The binder, a nanobody, covers a mostly helical surface of an HxlR family transcriptional regulator from Terriglobus roseus. Aromatic and aliphatic side chains lie among polar ones there, and neighbouring loops add hydrogen-bonding groups and charges.

Target sequence: MPVDRKRFSSCPIERTLAVLSGRWKAVVVLNLFSGSKRYSDLLRHATGVTERVLTQVLRELEEDGVVQKTDGFWRLTELGFNLIAAMNGLLAWGVQHANALPER

Starting nanobody: QVQLQESGGGLVQAGGSLRLSCAASGTDFSGYMWGWYRQAPGKQREWVAGILSERLIAYADFVKGRFTISRDNAKNTVFLQMNSLKPEDTAVYYCNRIDLTNFRPDDPWGKGTQVTVSS

Computed backbone of the complex, before any changes:
């Protein structure tokens, strides 16, 4: 029998981190907060991402119900938009403490 | 090619207020994160504030609470409302597009706008 849909940890914070884990998921979600975008726009806005990685990230976010594609545009679902408060908090913390967390 | 024009600076007494504006042309303004930076004489340019949307805004630690960033996508303009100004806020203020991958400015700098706060 085929495996059912993806299941998440019973721990709520682990569920959130699983949705946003990986280098590019948060960056793509942030780019879609400003509005829906074509694939080529996302490739341009997510500076340095490859097509292979962007395609995989979008598939994973779509599987998790965070994004959807309609008429050639990627957009956040209602679930994806509900991440905005958490994303804002994470962004603020990362920016304010950048000196303590040096870039590679 | 992106062109940035800052305005709204001037001379103000400590405790006063100024509202900076930045008009951007040559880009899809609404699709990007925008921010303000400042540079005092002899200092490195430092980030002040950034806005992706009205619901996703970040401030540098030193200015949070006193400054408010906003944007008007219909006018391709980003703003910085500066209240409770201090002499240490004296600097040339610049806007720029912010790359969400590395959080760094994306475009050639404009001329900036001078803010001078007297004690």
């Amino acid at each position: 029998m085929p495996v059912d849909r993806k299941r998440f940890s019973s721990c709520p914070i682990e569920r959130t981190l699983a949705v946003l884990s990986g280098r590019w998921k948060a960056v793509v979600v942030l780019n879609l907060f400003s509005g829906s975008k074509r694939y080529s726009d996302l490739l341009r806005h997510a500076t340095g991402v490859t097509e292979r990685v962007l395609t995989q990230v979008l598939r994973e976010l779509e599987e998790d119900g965070v994004v959807q594609k309609t008429d050639g545009f990627w957009r956040l679902t209602e679930l994806g938009f509900n991440l905005i408060a958490a994303m804002n908090g994470l962004l603020a913390w990362g920016v304010q403490h950048a000196n303590a967390l040096p870039e590679r | 090619q992106v062109q940035l024009q800052e305005s709204g600076g001037g001379l103000v007494q400590a405790g006063g207020s100024l509202r900076l504006s930045c008009a951007a042309s040559g880009t899809d303004f609404s699709g990007y994160m925008w921010g303000w930076y400042r540079q005092a004489p002899g200092k490195q340019r430092e980030w002040v504030a950034g806005i992706l949307s009205e619901r996703l805004i970040a401030y540098a630690d030193f200015v949070k609470g006193r400054f408010t960033i906003s944007r008007d996508n219909a006018k391709n303009t980003v703003f910085l409302q500066m209240n409770s100004l201090k002499p240490e806020d004296t600097a040339v203020y610049y806007c720029n597009r912010i790359d969400l991958t590395n959080f760094r400015p994306d475009d050639p700098w404009g001329k900036g706008t001078q803010v001078t706060v007297s004690s």

All structures and outcomes here are computed rather than measured, so they are plausible but unverified predictions. Residues are numbered sequentially along each chain, without an antibody numbering scheme. Each round mutates the parent, meaning the best design so far, and CDR1, CDR2 and CDR3 are the nanobody's binding loops.

## Round 1

Problem: Is G31L/T101I expected to raise or lower affinity?

Solution: It is expected to lower affinity greatly, and the parent stays. In the parent, G31 in CDR1 makes a backbone hydrogen bond to target H45, while T101 in CDR3 rests against target W24 and hydrogen-bonds to the backbone of target T47. The variant cannot be placed reliably. Isoleucine lacks threonine's hydroxyl, a plausible cost, but either mutation could be responsible.

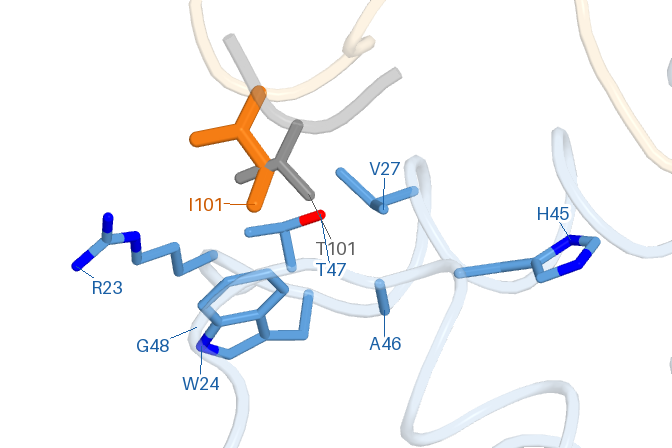
T101I is overlaid on the parent's pose near target W24 and T47, with the old side chain gray, the new one orange and target residues blue. In every panel, a dashed line is a polar contact in that particular model; the description keeps to bonds found in a majority of the models.

## Round 2

Problem: Does T101V lose or gain affinity relative to the parent?

Solution: It loses predicted affinity and is dropped. Valine has nearly threonine's shape, with a methyl replacing the hydroxyl, so it could pack against target W24 but cannot bond to the target T47 backbone. The variant's pose is uncertain, but the comparison suggests that this hydrogen bond matters.

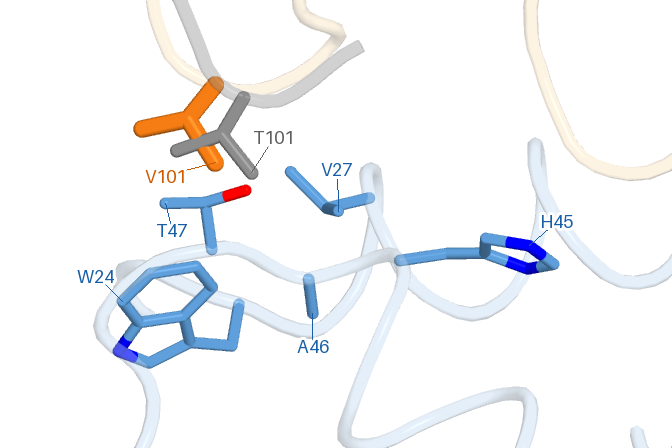
T101V is shown beside target W24, V27 and T47.

## Round 3

Problem: Does L52N/L56H impair binding?

Solution: Yes, predicted binding is severely impaired, so both CDR2 leucines stay. In the parent they share target L30 and F33, with L52 also meeting target S34 and L56 target N88. No dependable pose emerges for the variant. More polar side chains probably suit this largely hydrophobic patch poorly, though their separate effects are unknown.

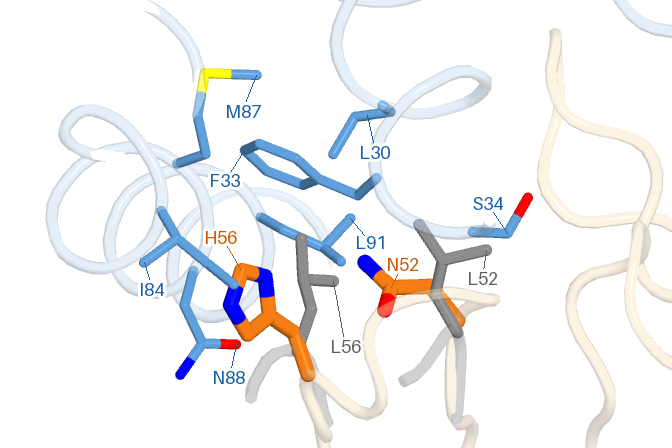
L52N/L56H is overlaid on the parent's pose near target L30, F33, S34 and N88.

## Round 4

Problem: Does G31S/A58L make the nanobody a better binder?

Solution: Yes, it is predicted to be far better, and it becomes the parent. A58 in CDR2 has no steady target contact, whereas L58 reaches L91 and A92 on a target helix. S31 gives up glycine's backbone bond to target H45 and only grazes target S34, K37 and H45, while binder L56 loses target L30. The added hydrophobic packing is the likelier source of the gain, but neither mutation is tested alone.

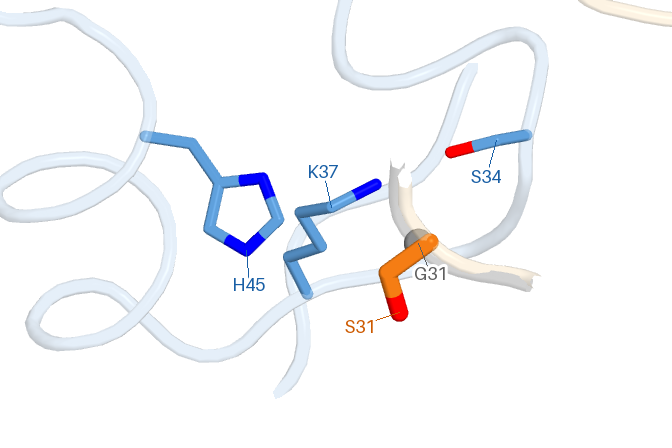
G31S is shown with target S34, K37 and H45.

## Round 5

Problem: Determine whether D99Y/T101I retains, exceeds or falls short of the parent's binding.

Solution: It falls far short in the prediction and is discarded. Both original CDR3 residues hydrogen-bond to target T47, and T101 also lies against target W24. The variant has no trustworthy pose. Putting larger, more hydrophobic side chains at both positions may remove the loop's polar attachment.

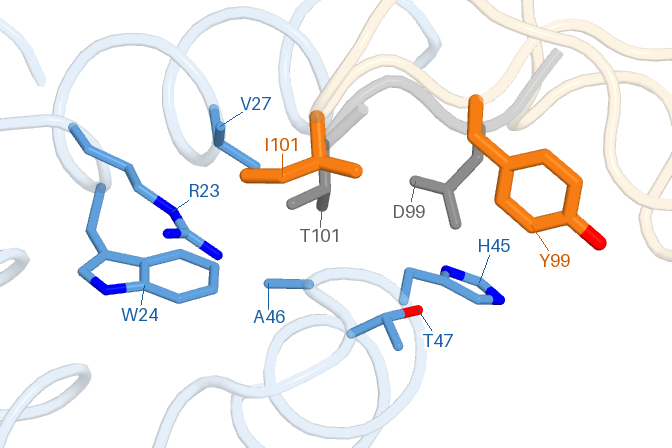
D99Y/T101I is shown near target W24, H45 and T47.

## Round 6

Problem: Is L52N/F103I expected to enhance or reduce affinity?

Solution: A large reduction is expected, leaving the parent unchanged. Binder L52 now packs against target F33, and F103 in CDR3 covers target L91 and V95. The variant's placement is unresolved, but a polar amide at one site and a smaller, branched side chain at the other could weaken two hydrophobic contacts at once.

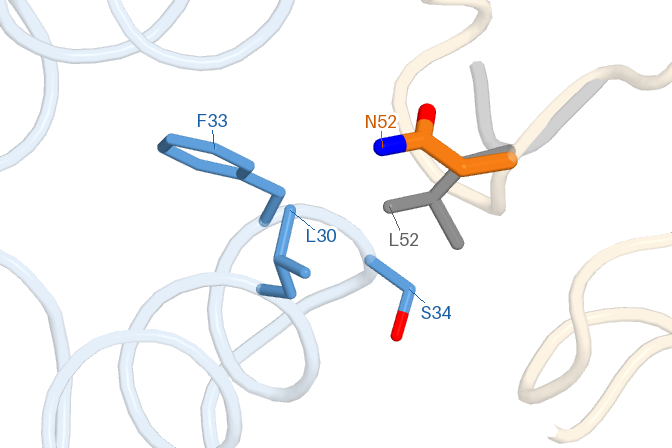
L52N is overlaid on the parent's pose beside target L30, F33 and S34.

## Round 7

Problem: Relative to the parent, does S30Y/F103M gain affinity or lose it?

Solution: It is predicted to lose affinity and is not kept. Position 30 in CDR1 only brushes target S34, as either serine or tyrosine. M103 keeps phenylalanine's contact with target L91 but loses target V95. A flexible methionine may cover this helix less well than a broad ring, although S30Y could also contribute. A new hydrogen bond from binder D61 to target Q96 apparently does not compensate.

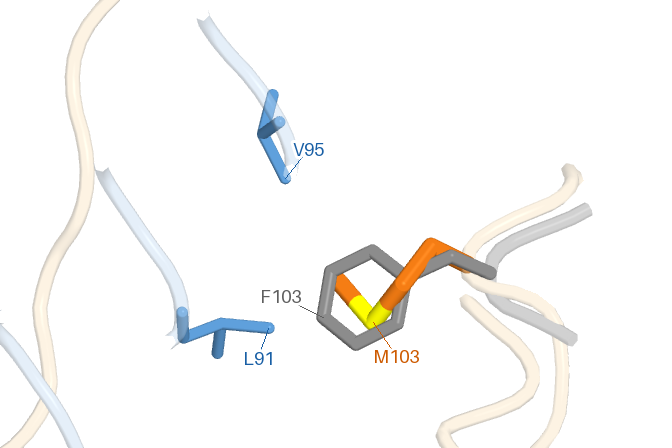
F103M is shown with target L91 and V95.

## Round 8

Problem: Does L56I/T101L weaken binding to the target?

Solution: Yes, modelled binding is much weaker, and the parent stands. L56 meets target F33, I84 and N88, but I56, branched closer to the backbone, keeps only F33. L101 lies against target R23 and W24 without threonine's bond to target T47. Binder L52 also loses target F33, and binder D99 its bond to target T47, suggesting that the altered shapes disturb neighbours in both loops.

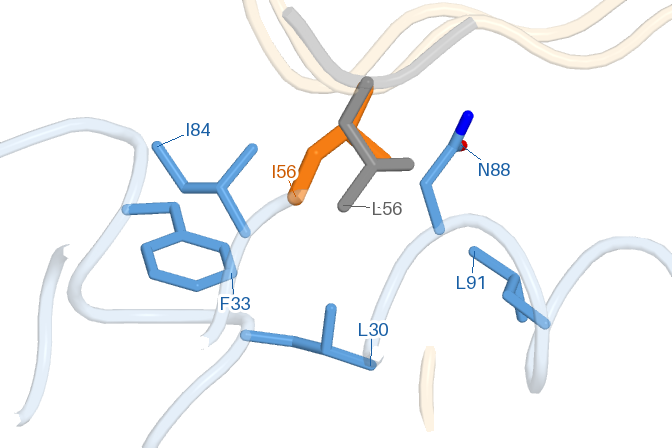
L56I is shown among target F33, I84 and N88.

## Round 9

Problem: Does S53V give a better binder?

Solution: Yes, a far better one by prediction, and it joins G31S/A58L in the new parent. S53 in CDR2 scarcely reaches target I84, whereas V53 packs against target S34. This single mutation accounts for the gain, perhaps because valine's compact, nonpolar branch fits against that target loop better than serine's hydroxyl.

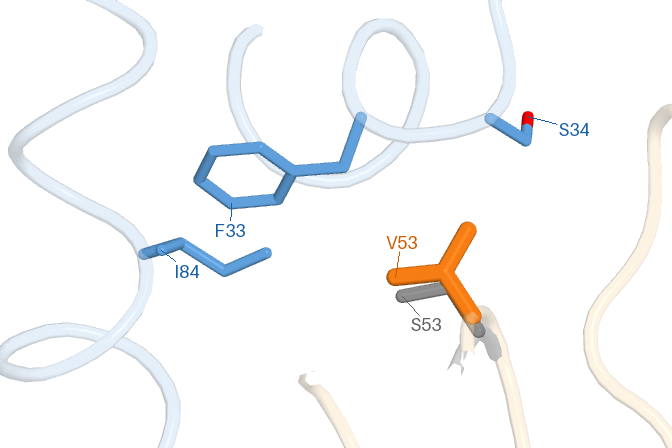
S53V is shown with target F33, S34 and I84.

## Round 10

Problem: Determine whether S31V matches, exceeds or falls short of the parent's binding.

Solution: Its computed binding falls short, so serine stays. In the current parent, S31 makes a backbone hydrogen bond to target S34, while V31 instead packs against target K37 and H45. Binder L56 gains contact with target L91, and binder I57 a backbone bond to target N88. Losing the bond to target S34 may outweigh these additions, but the contacts do not clearly explain the result.

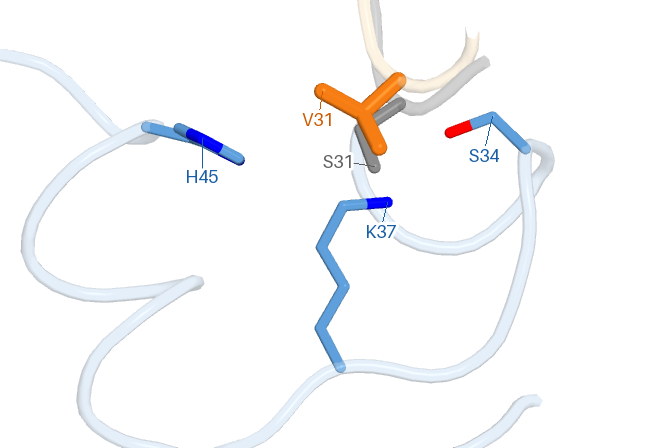
S31V is shown beside target S34, K37 and H45.

## Round 11

Problem: Is S30A expected to be affinity-enhancing or affinity-reducing?

Solution: It is expected to be neither, and the parent is kept. Serine and alanine both just skim target S34, so the hydroxyl at this CDR1 position seems to contribute little.

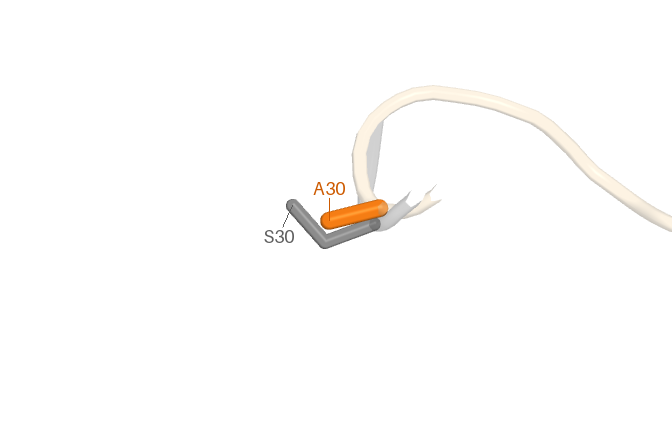
S30A is shown with no target residue close enough to draw.

## Round 12

Problem: Does the Y32F variant lose or gain affinity?

Solution: Predicted affinity is about the same, and tyrosine stays. Y32 in CDR1 both packs against and hydrogen-bonds to target H45. Phenylalanine preserves only the packing, while binder L56 picks up target L91. The ring seems to matter more than the hydroxyl, unless the new contact masks a loss.

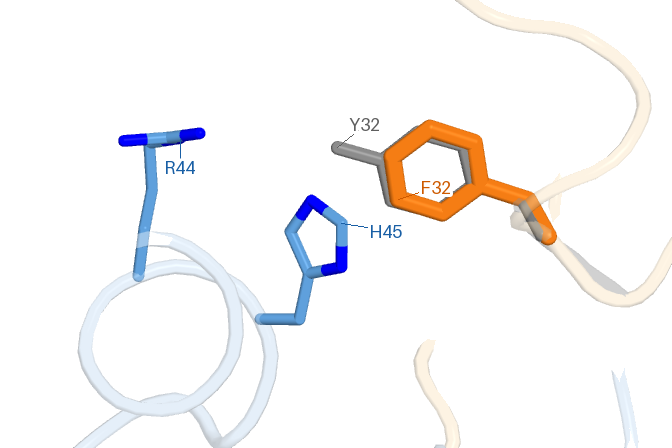
Y32F is shown with target R44 and H45.

## Round 13

Problem: Does S31H/L56H impair binding?

Solution: Yes, heavily in the prediction, and neither mutation is kept. The parent's S31 bonds through its backbone to target S34, and its L56 sits against target F33, I84 and N88. The variant cannot be positioned with confidence. As in round 3, a rigid, polar histidine may fit the leucine site poorly, but again it comes with another mutation.

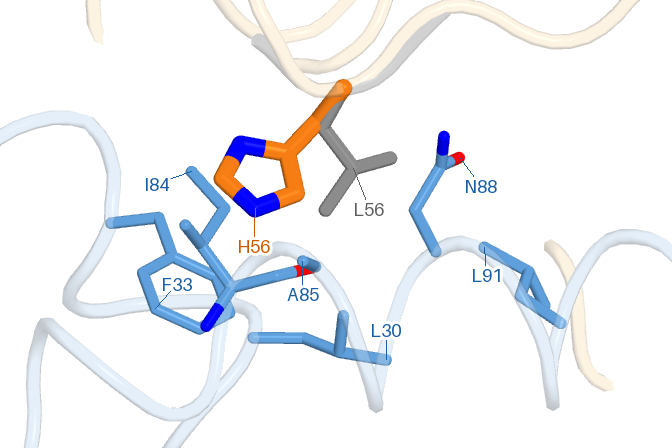
L56H is overlaid on the parent's pose near target F33, I84 and N88.

## Round 14

Problem: Does R104K make this a better binder?

Solution: No, predicted binding is about the same, and arginine stays. Either residue at this CDR3 position forms a salt bridge with target E103, suggesting that a positive charge is sufficient. Elsewhere, binder L56 gains target L91 and binder F103 loses target V95, so that lost contact alone may not explain round 7.

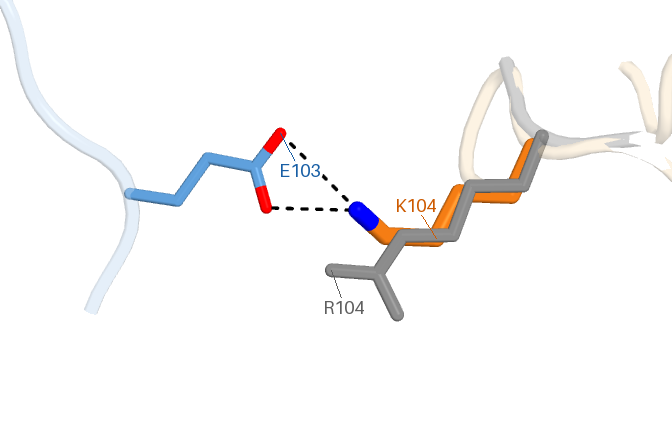
R104K is shown with target E103.

## Round 15

Problem: Determine whether L56P retains, exceeds or falls short of the parent's binding.

Solution: It is predicted to fall far short and is discarded. Leucine spans target F33, I84 and N88, whereas the proline variant has no reliable pose. Proline has less reach, lacks a backbone NH and restricts the backbone, so it may both remove packing and distort CDR2.

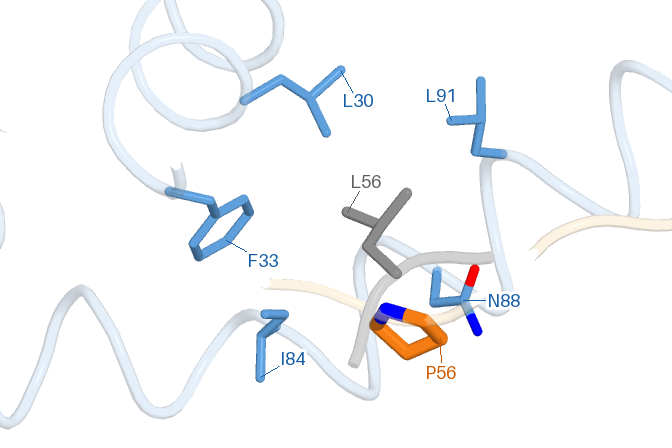
L56P is overlaid on the parent's pose among target F33, I84 and N88.

## Round 16

Problem: Is L56D/D99N expected to increase or decrease affinity?

Solution: A large decrease is expected, and the parent remains. L56D puts a charge where leucine meets target F33, I84 and N88, while D99N removes one from a hydrogen-bond partner of target T47. Burying a carboxylate against nonpolar side chains is probably costly, but with an uncertain pose and paired mutations the cause stays open.

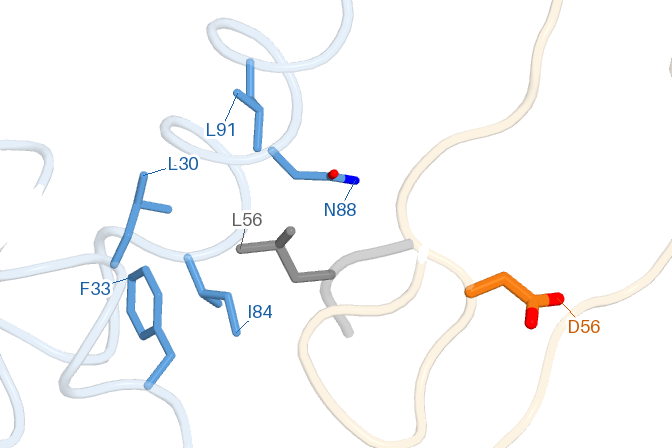
L56D is overlaid on the parent's pose beside target F33, I84 and N88.

## What the target wants

The best design carries G31S/S53V/A58L and is predicted to bind far better than the starting nanobody, with a confidently modelled interface.

Final sequence: QVQLQESGGGLVQAGGSLRLSCAASGTDFSSYMWGWYRQAPGKQREWVAGILVERLILYADFVKGRFTISRDNAKNTVFLQMNSLKPEDTAVYYCNRIDLTNFRPDDPWGKGTQVTVSS

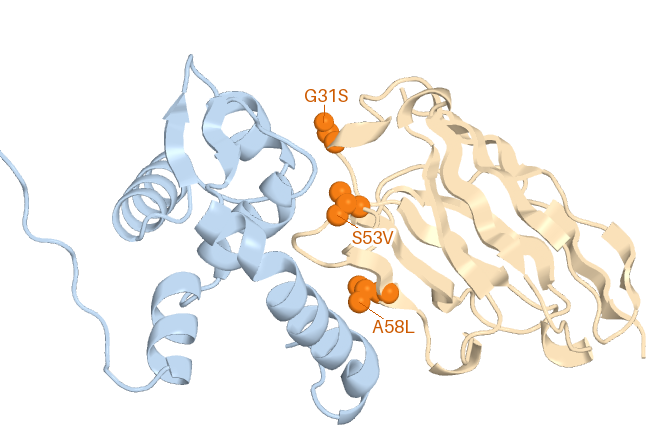
The whole final complex is shown with the target pale blue, the binder pale orange and the side chains of G31S/S53V/A58L as orange spheres.

The predictions favor a hydrophobic CDR2, with L52 against target F33, V53 against target S34, L56 across target F33, I84 and N88, and L58 on target L91 and A92. The benefit of V53 is shown alone, while that of L58 is shown only together with S31. Binder R55 on target I84, framework W47 on target V95, and L100 on target L30 and N31 extend the packing but are untested.

In CDR3, they favor the small hydrogen-bonding residues D99 and T101 facing target T47, probably an aromatic ring at binder position 103, and either arginine or lysine at 104 opposite target E103. In CDR1, serine is preferred to valine at 31, either tyrosine or phenylalanine serves at 32, and alanine is tolerated at 30.

The predictions argue against proline at binder position 56 and against trading the T101 hydroxyl for a purely hydrophobic side chain. With less certainty, because the mutations come in pairs, they also disfavor polar or charged replacements for L52 and L56, isoleucine at 56, and nonaromatic replacements for F103.